Side-chain substitutions in a minibinder against a Lactobacillus FeS cluster biogenesis protein

The target is an FeS cluster biogenesis domain-containing protein from Lactobacillus. Its sequence, which may represent one domain of the protein, is: MSNSESVKMNVKAGAADKIKKSVKDGQVVLLSLNDGSNKYSNIAGSCAAGTRFQFVVLDQQDPDFSLRVENNAGLDLYTSPAEMQYLGNDLVVDEKNAAISLADDSGVIDAAMTVSENN

The binding site consists mostly of loops, with small contributions from a helix and from strands. The starting design is a helical minibinder of 73 residues: DETEEFLLNNPELLDALVRAHVYLRDNNEEVVEIARRSSSEDIRMYFAGFMRVYMMLRRFFKEHGLRQFIIQN

Predicted structure:
């Protein structure tokens, strides 16, 4: 099927439960930078540099986020080339100390992601 | 890629970048927590800069096809 590079994410059960609490049927989810670089950022870039990523829940897909992220949590999940600059292979989303974390095959990416529900 | 070729021919520099990445990776959670707890704007800014360097290194290794040096075994 896929001759193109696919983006895959393993969402651990605890993280899946937390994310799904914010996602209604028919909504899409974005894996998005939260560093002031895009319209979904709720943090000014120079003042809010700790967490760089978030999940953004939308009623409809944003065409700027057209890269499908295959996942085991049943999420209709997308990202964009801007995010891919920082992402490697074998993405893992886990829950740790009540925080959602993102990692790949080179280690942790963001230890405290947020889920933004009102976009 | 000229940057990739340069670093492969200068392994001490490449090793330094890999070590910096590994250090920042291994201290990621502690740095974020220190910045989160601090009431000092200066401390928050400096520690946030620490995390920004980590993300820049991740982008650098990917952009230049050098990710094999930072992949965990």
């Amino acid at each position: 099927m896929s001759n193109s590079e696919s983006v895959k994410m393993n969402v651990k059960a605890g993280a899946a439960d937390k994310i799904k609490k914010s996602v209604k049927d028919g909504q899409v989810v974005l894996l998005s930078l939260n560093d002031g670089s895009n319209k979904y950022s709720n943090i000014a870039g120079s003042c809010a540099a700790g967490t760089r990523f978030q999940f953004v829940v939308l009623d409809q897909q944003d065409p700027d986020f057209s890269l499908r992220v295959e996942n085991n949590a049943g999420l209709d999940l997308y990202t964009s080339p801007a995010e891919m600059q920082y992402l490697g292979n074998d993405l893992v989303v886990d829950e740790k100390n009540a925080a959602i974390s993102l990692a790949d095959d080179s280690g942790v990416i963001d230890a405290a992601m947020t889920v933004s529900e009102n976009n | 890629d000229e940057t990739e070729e340069f670093l492969l021919n200068n392994p001490e520099l490449l090793d330094a970048l890999v070590r910096a990445h590994v250090y920042l990776r291994d201290n990621n959670e502690e740095v974020v927590e220190i910045a989160r707890r601090s009431s000092s704007e200066d401390i928050r800014m400096y520690f946030a800069g620490f995390m920004r360097v980590y993300m820049m290194l991740r982008r650098f290794f990917k952009e230049h096809g050098l990710r094999q040096f930072i992949i965990q075994n």

At the centre of the site lies the target loop from Asp104 to Ala112, which presents two aspartates followed by Ser106, Gly107 and the hydrophobic Val108 and Ile109. The site also takes in target residues 84 to 89, including Tyr86, and a loop around target Arg52. The binder meets this surface with its second, third and fourth helices and its tail. Every structure and binding outcome here comes from computation, and none from measurement. Each variant is compared with the current lead, the best design up to that point.

In the first trial, our model estimates that Glu29→Ile greatly diminishes binding. Glu29, on the binder's second helix, rests against target Ala111, and the isoleucine variant cannot be placed reliably on the target. A β-branched side chain may suit this helical position poorly, but there are no new contacts against which to check that idea.

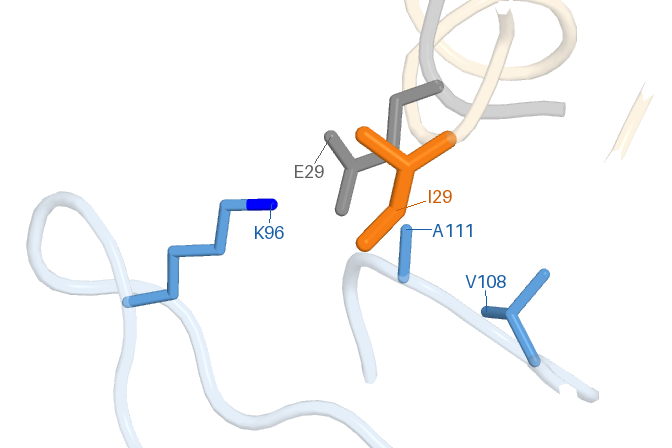
Glu29→Ile is laid onto the earlier design's pose, with the old side chain in gray, the new one in orange, and target Lys96, Val108 and Ala111 in blue. Throughout, dashed lines are the polar contacts of just the one model drawn; the text goes by what most predictions agree on, which may be fewer bonds.

The predicted effect of Ile70→Trp on binding is strongly detrimental. Ile70, on the binder's fourth helix, lies against target Ser106, and with tryptophan no dependable arrangement of the complex emerges. The indole ring may be too large for a position so close to the central loop.

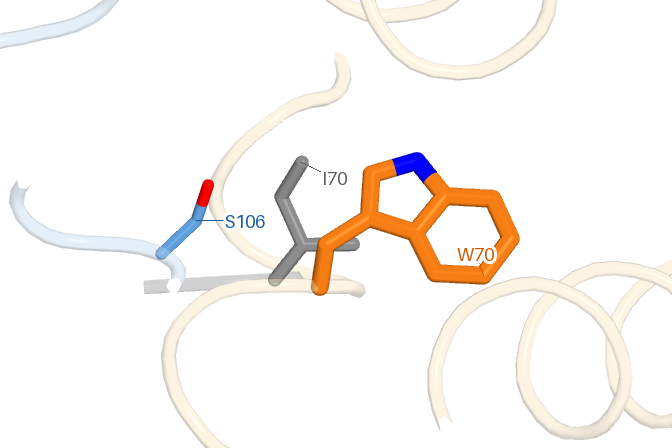
Ile70→Trp is shown beside target Ser106.

Binding under the paired substitutions Arg44→Gln and Arg52→Asp is predicted to improve. Both lie on the binder's third helix. Arg44 has no consistent partner, whereas Gln44 meets target Ser46. Binder Arg52 hydrogen-bonds to the backbone of target Gly45, whereas Asp52 forms a salt bridge with the target's own Arg52. Removing two positive charges and adding a negative one plausibly suits a loop that carries an arginine, although the trial does not separate the two substitutions. Both are carried forward in the current lead.

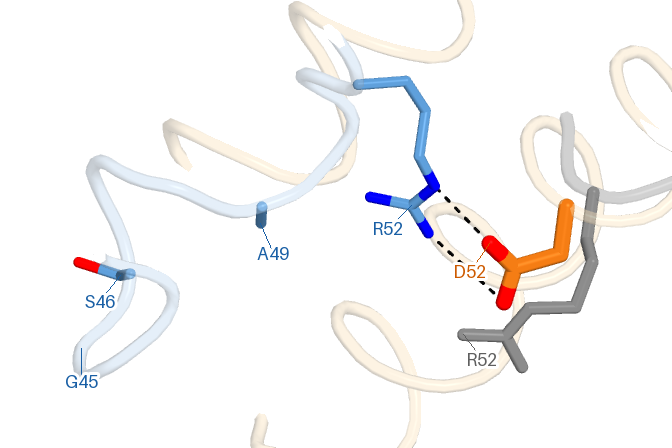
Binder Arg52→Asp is shown with target Gly45, Ser46, Ala49 and Arg52.

Our model estimates that Arg67→Lys sharply diminishes binding. From the binder's fourth helix, Arg67 forms salt bridges with target Asp104 and Asp105, while lysine reaches only Asp105. Other contacts also lapse, including the hydrogen bond from binder Arg58 to target Ser106. Since the charge is unchanged, the likely difference is the broad guanidinium group, which can span neighbouring carboxylates more readily than an amine can.

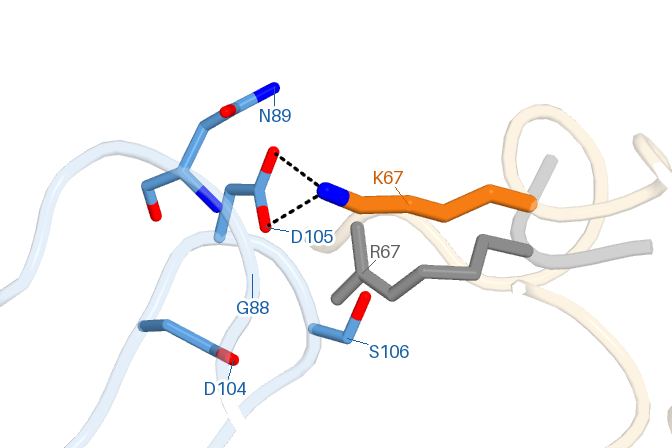
Arg67→Lys is shown with target Asp104, Asp105 and Ser106.

The computed effect of Gln44→Lys together with Ile71→Trp is detrimental. Binder residue 44 gives up its contact with target Ser46 and only grazes target Ala48. In the binder's tail, Trp71 hydrogen-bonds to target Asp105, against which isoleucine simply rests, but binder Arg25, Asn28 and Tyr54 lose contacts along the central loop. Either the restored positive charge or the bulky ring could be responsible, and neither is kept.

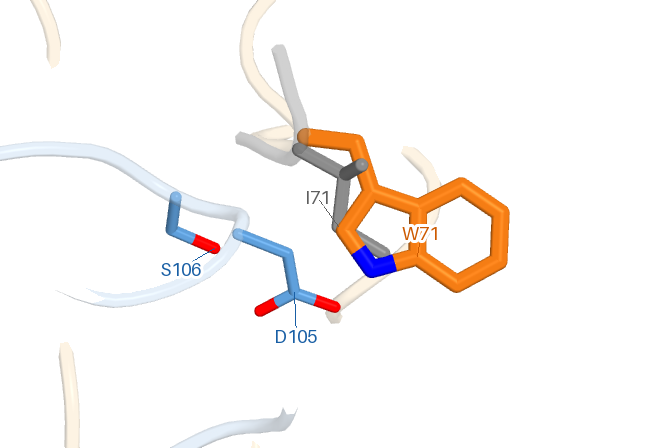
Ile71→Trp is shown with target Asp105 and Ser106.

Modelled binding to the target improves under Asn28→Leu. On the binder's second helix, Asn28 touches target Val108 and hydrogen-bonds to the backbone of target Ile109 and Ala111. Leucine keeps only the contact with Val108. A gain despite the lost hydrogen bonds suggests that a nonpolar partner suits this valine better, and leucine's greater preference for helices may also help. The variant becomes the current lead.

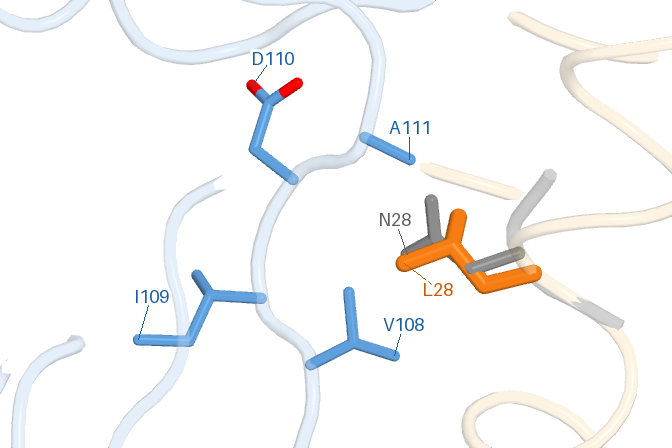
Asn28→Leu is shown with target Val108, Ile109, Asp110 and Ala111.

Our model estimates that Glu29→Phe leaves binding about the same. In the current lead, Glu29 only brushes target Lys96 and Ala111, while the phenyl ring settles against both and against target Ser101 and Val108. This binder position evidently has room for a large hydrophobic group, yet the extra contact brings no clear advantage, and glutamate stays.

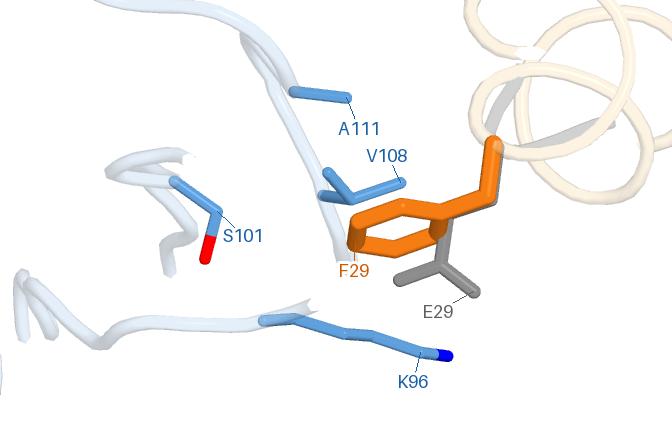
Glu29→Phe is shown with target Lys96, Ser101, Val108 and Ala111.

The effect of Arg67→Glu on binding is predicted to be detrimental. The binder arginine pairs with target Asp104 and Asp105 and hydrogen-bonds to target Ser106, whereas glutamate makes no lasting contact, presumably because the aspartates repel it. As with lysine, binder Arg58 also loses its bond to Ser106. The contacts do not explain why charge reversal costs less than lysine does, though the two are compared with different leads.

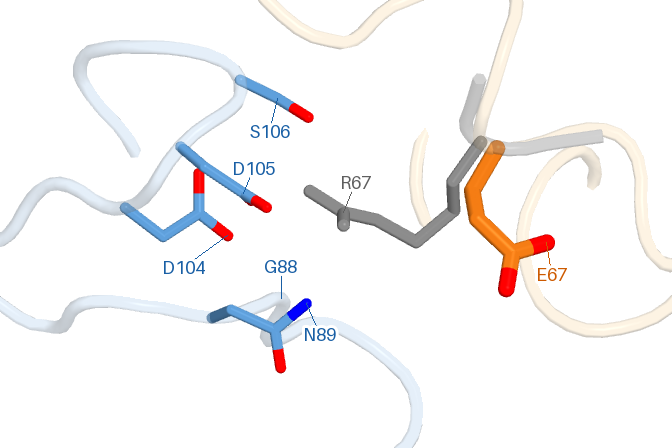
Arg67→Glu is shown with target Gly88, Asn89, Asp104, Asp105 and Ser106.

Binding under Glu29→Tyr combined with Met55→Asp is expected to be severely impaired. Binder Tyr29 replaces glancing contacts with fuller ones at target Val108, Asp110 and Ala111, and bonds to the backbone of target Ile109. On the binder's third helix, Met55 nestles among target Arg52, Tyr86 and Ile109, of which aspartate retains only Tyr86. Binder Leu28 also loses target Val108, and binder Arg58 loses its salt bridge to target Asp104. A short, charged side chain in a largely hydrophobic patch is a plausible cause, but a contribution from the tyrosine cannot be excluded.

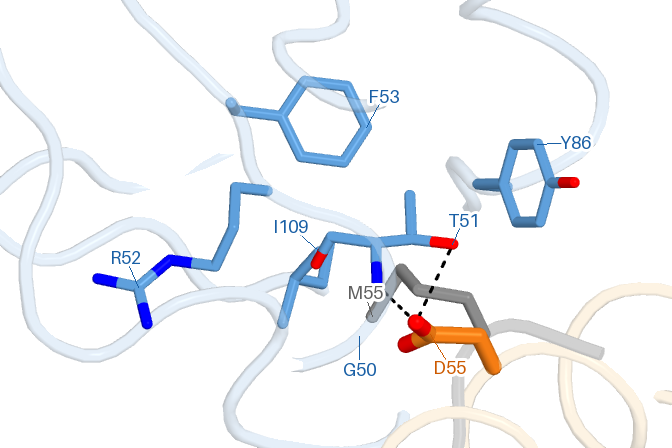
Met55→Asp is shown with target Arg52, Phe53, Tyr86 and Ile109.

Our model estimates that Arg25→Trp with Glu41→Ser greatly diminishes binding. Arg25, on the binder's second helix, skims target Ser106, Gly107 and Val108, and tryptophan lies more closely against the first two. Binder residue 41, on the third helix, has no stable contact in either form. Binder Arg67 loses its salt bridge to target Asp104, which could mean that the ring disturbs the fit of the central loop, although the two substitutions cannot be told apart here.

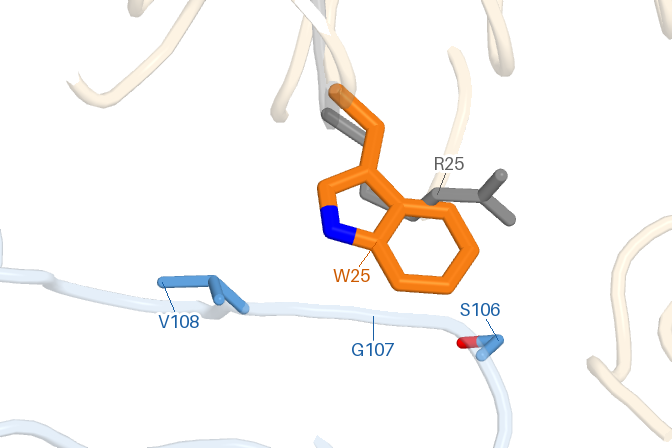
Arg25→Trp is shown with target Ser106, Gly107 and Val108.

The modelled effect of Arg25→Pro is strongly detrimental. The arginine's light contacts with the central loop give way to a complex whose geometry is uncertain. Proline lacks the amide hydrogen needed for helical hydrogen bonding, so it may distort the binder's second helix.

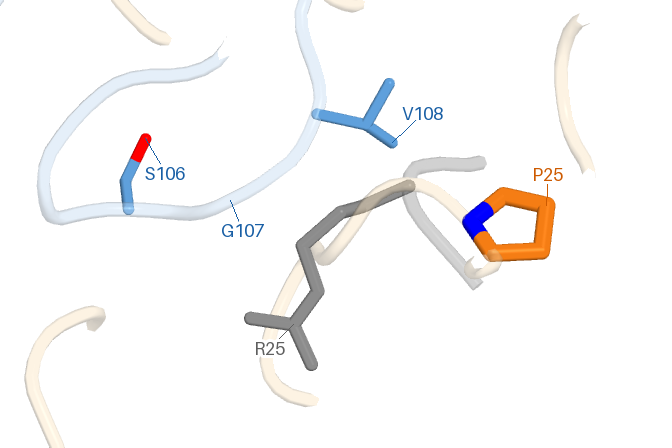
Arg25→Pro is laid onto the earlier design's pose, near target Ser106, Gly107 and Val108.

Predicted binding improves under Phe47→His. This residue on the binder's third helix makes little direct contact, grazing target Ala49 as phenylalanine and target Arg52 as histidine. The larger changes are nearby. Binder Asp52 exchanges its salt bridge with target Arg52 for a contact with target Gly50 and a hydrogen bond to the backbone of target Thr51, while binder Met51 gains target Asp110. The benefit may therefore be indirect, arising from a different seating of this target loop. His47 joins the current lead.

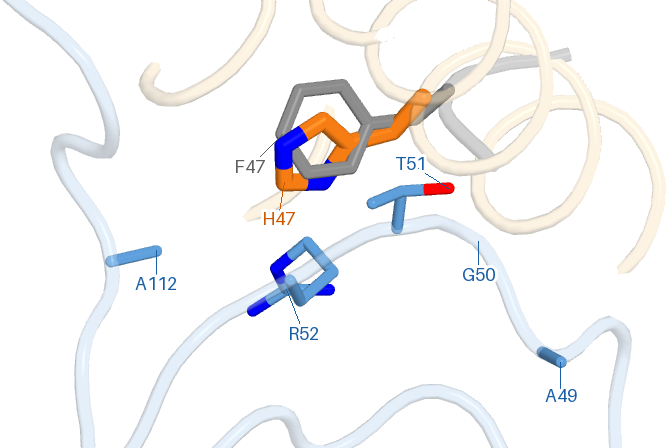
Phe47→His is shown with target Ala49, Gly50, Thr51 and Arg52.

Our model estimates that Asp52→Gly diminishes binding. Binder Asp52 now lies against target Gly50 and hydrogen-bonds to the backbone and side chain of target Thr51, and glycine keeps none of these contacts. This suggests that the aspartate is useful even without a salt bridge, though glycine may also loosen the helix.

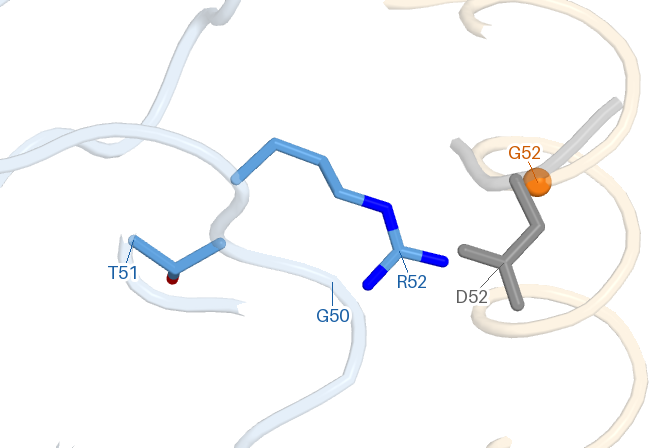
Binder Asp52→Gly is shown with target Gly50, Thr51 and Arg52.

The computed effect of Ala48→Met is roughly neutral. Binder Ala48, on the third helix, touches the target's Ala48, while methionine meets target Ala49 and makes a backbone hydrogen bond to target Arg52. Binder Asp52 returns to its salt bridge with that arginine and releases target Gly50 and Thr51. One set of contacts appears to replace another of similar worth, and alanine is retained.

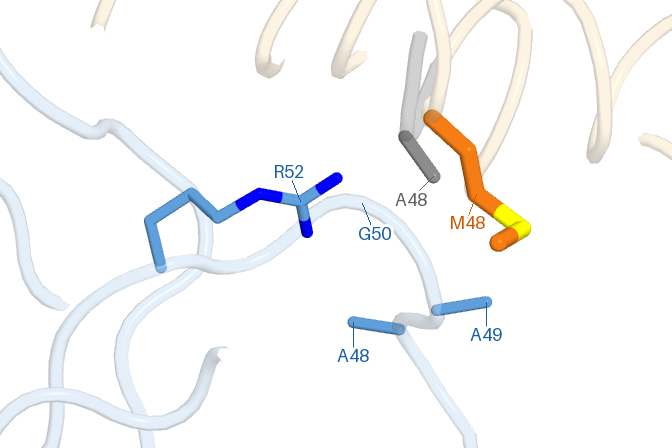
Binder Ala48→Met is shown with target Ala48, Ala49, Gly50 and Arg52.

Binding under Arg25→Trp alone is predicted to be severely impaired. The binder arginine again only skims target residues 106 to 108, yet the variant has no well-defined position on the target. Tryptophan is thus unfavorable without any change at binder residue 41, perhaps because its rigid ring crowds a loop that the flexible arginine can accommodate.

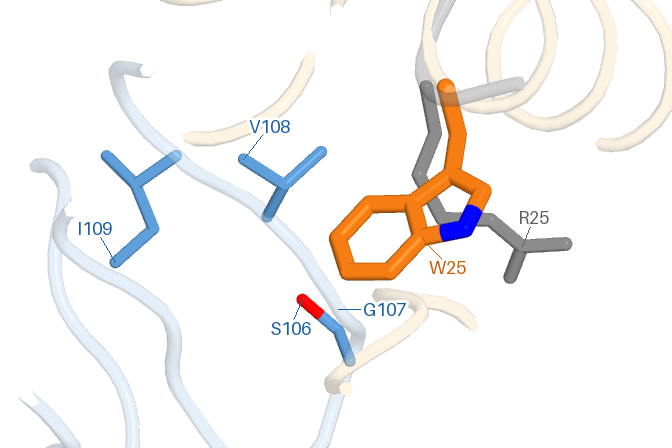
Arg25→Trp is laid onto the earlier design's pose, near target Ser106, Gly107, Val108 and Ile109.

Our model estimates that Leu28→Lys sharply diminishes binding. Lysine keeps leucine's contact with target Val108, reaches target Asp110 and hydrogen-bonds to the backbone of target Ile109. However, binder Met51 loses its contact with Asp110, and binder Tyr54 no longer lies against Ile109. As with asparagine, polar contacts from this position seem to be worth less than a nonpolar fit.

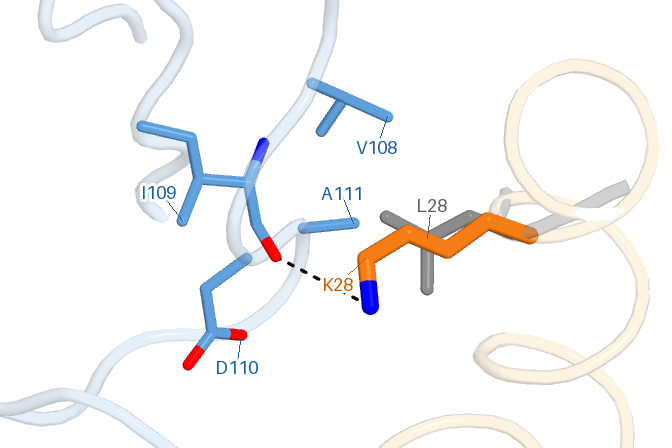
Leu28→Lys is shown with target Val108, Ile109, Asp110 and Ala111.

The best design of the series carries Asn28→Leu, Arg44→Gln, Phe47→His and Arg52→Asp. It is predicted to bind far better than the starting design, and its interface is modelled with confidence. Its sequence is: DETEEFLLNNPELLDALVRAHVYLRDNLEEVVEIARRSSSEDIQMYHAGFMDVYMMLRRFFKEHGLRQFIIQN

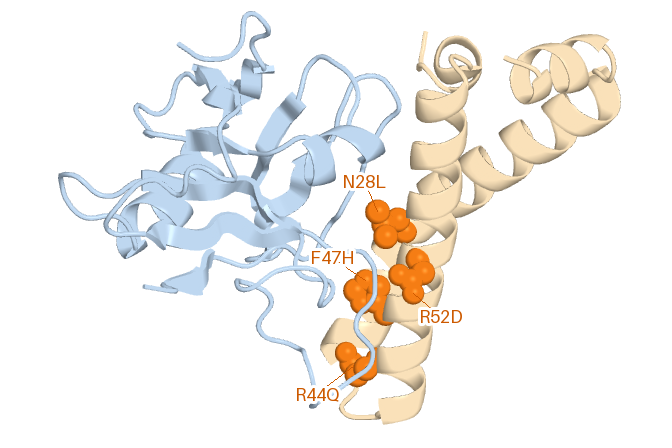
The final complex is shown with the target in pale blue, the binder in pale orange, and the side chains that differ from the start as orange spheres.

The predictions favor a binder that matches both the acidic and the hydrophobic parts of the target's central loop. Target Asp104 and Asp105 are best met by arginine at binder position 67, supported by binder Arg58 at Asp104. Target Val108 favors a nonpolar leucine at position 28, and binder Met55 fills the patch formed by target Phe53, Tyr86 and Ile109. Binder Tyr54, Lys62 and Gln72 add hydrogen bonds to the target backbone, although these positions, like 58, are not varied. Facing the loop around target Arg52, the favored binder residues are aspartate at 52 and histidine at 47, with glutamine at 44, whose separate contribution is unknown.

The predictions disfavor lysine or glutamate at binder position 67, lysine at 28, glycine at 52, isoleucine at 29, proline at 25, tryptophan at 25 or 70, and probably aspartate at 55. They tolerate phenylalanine at 29 and methionine at 48 without rewarding either. On this surface, they favor side chains that match the local chemistry and preserve the hold on the central loop over those that merely add contacts.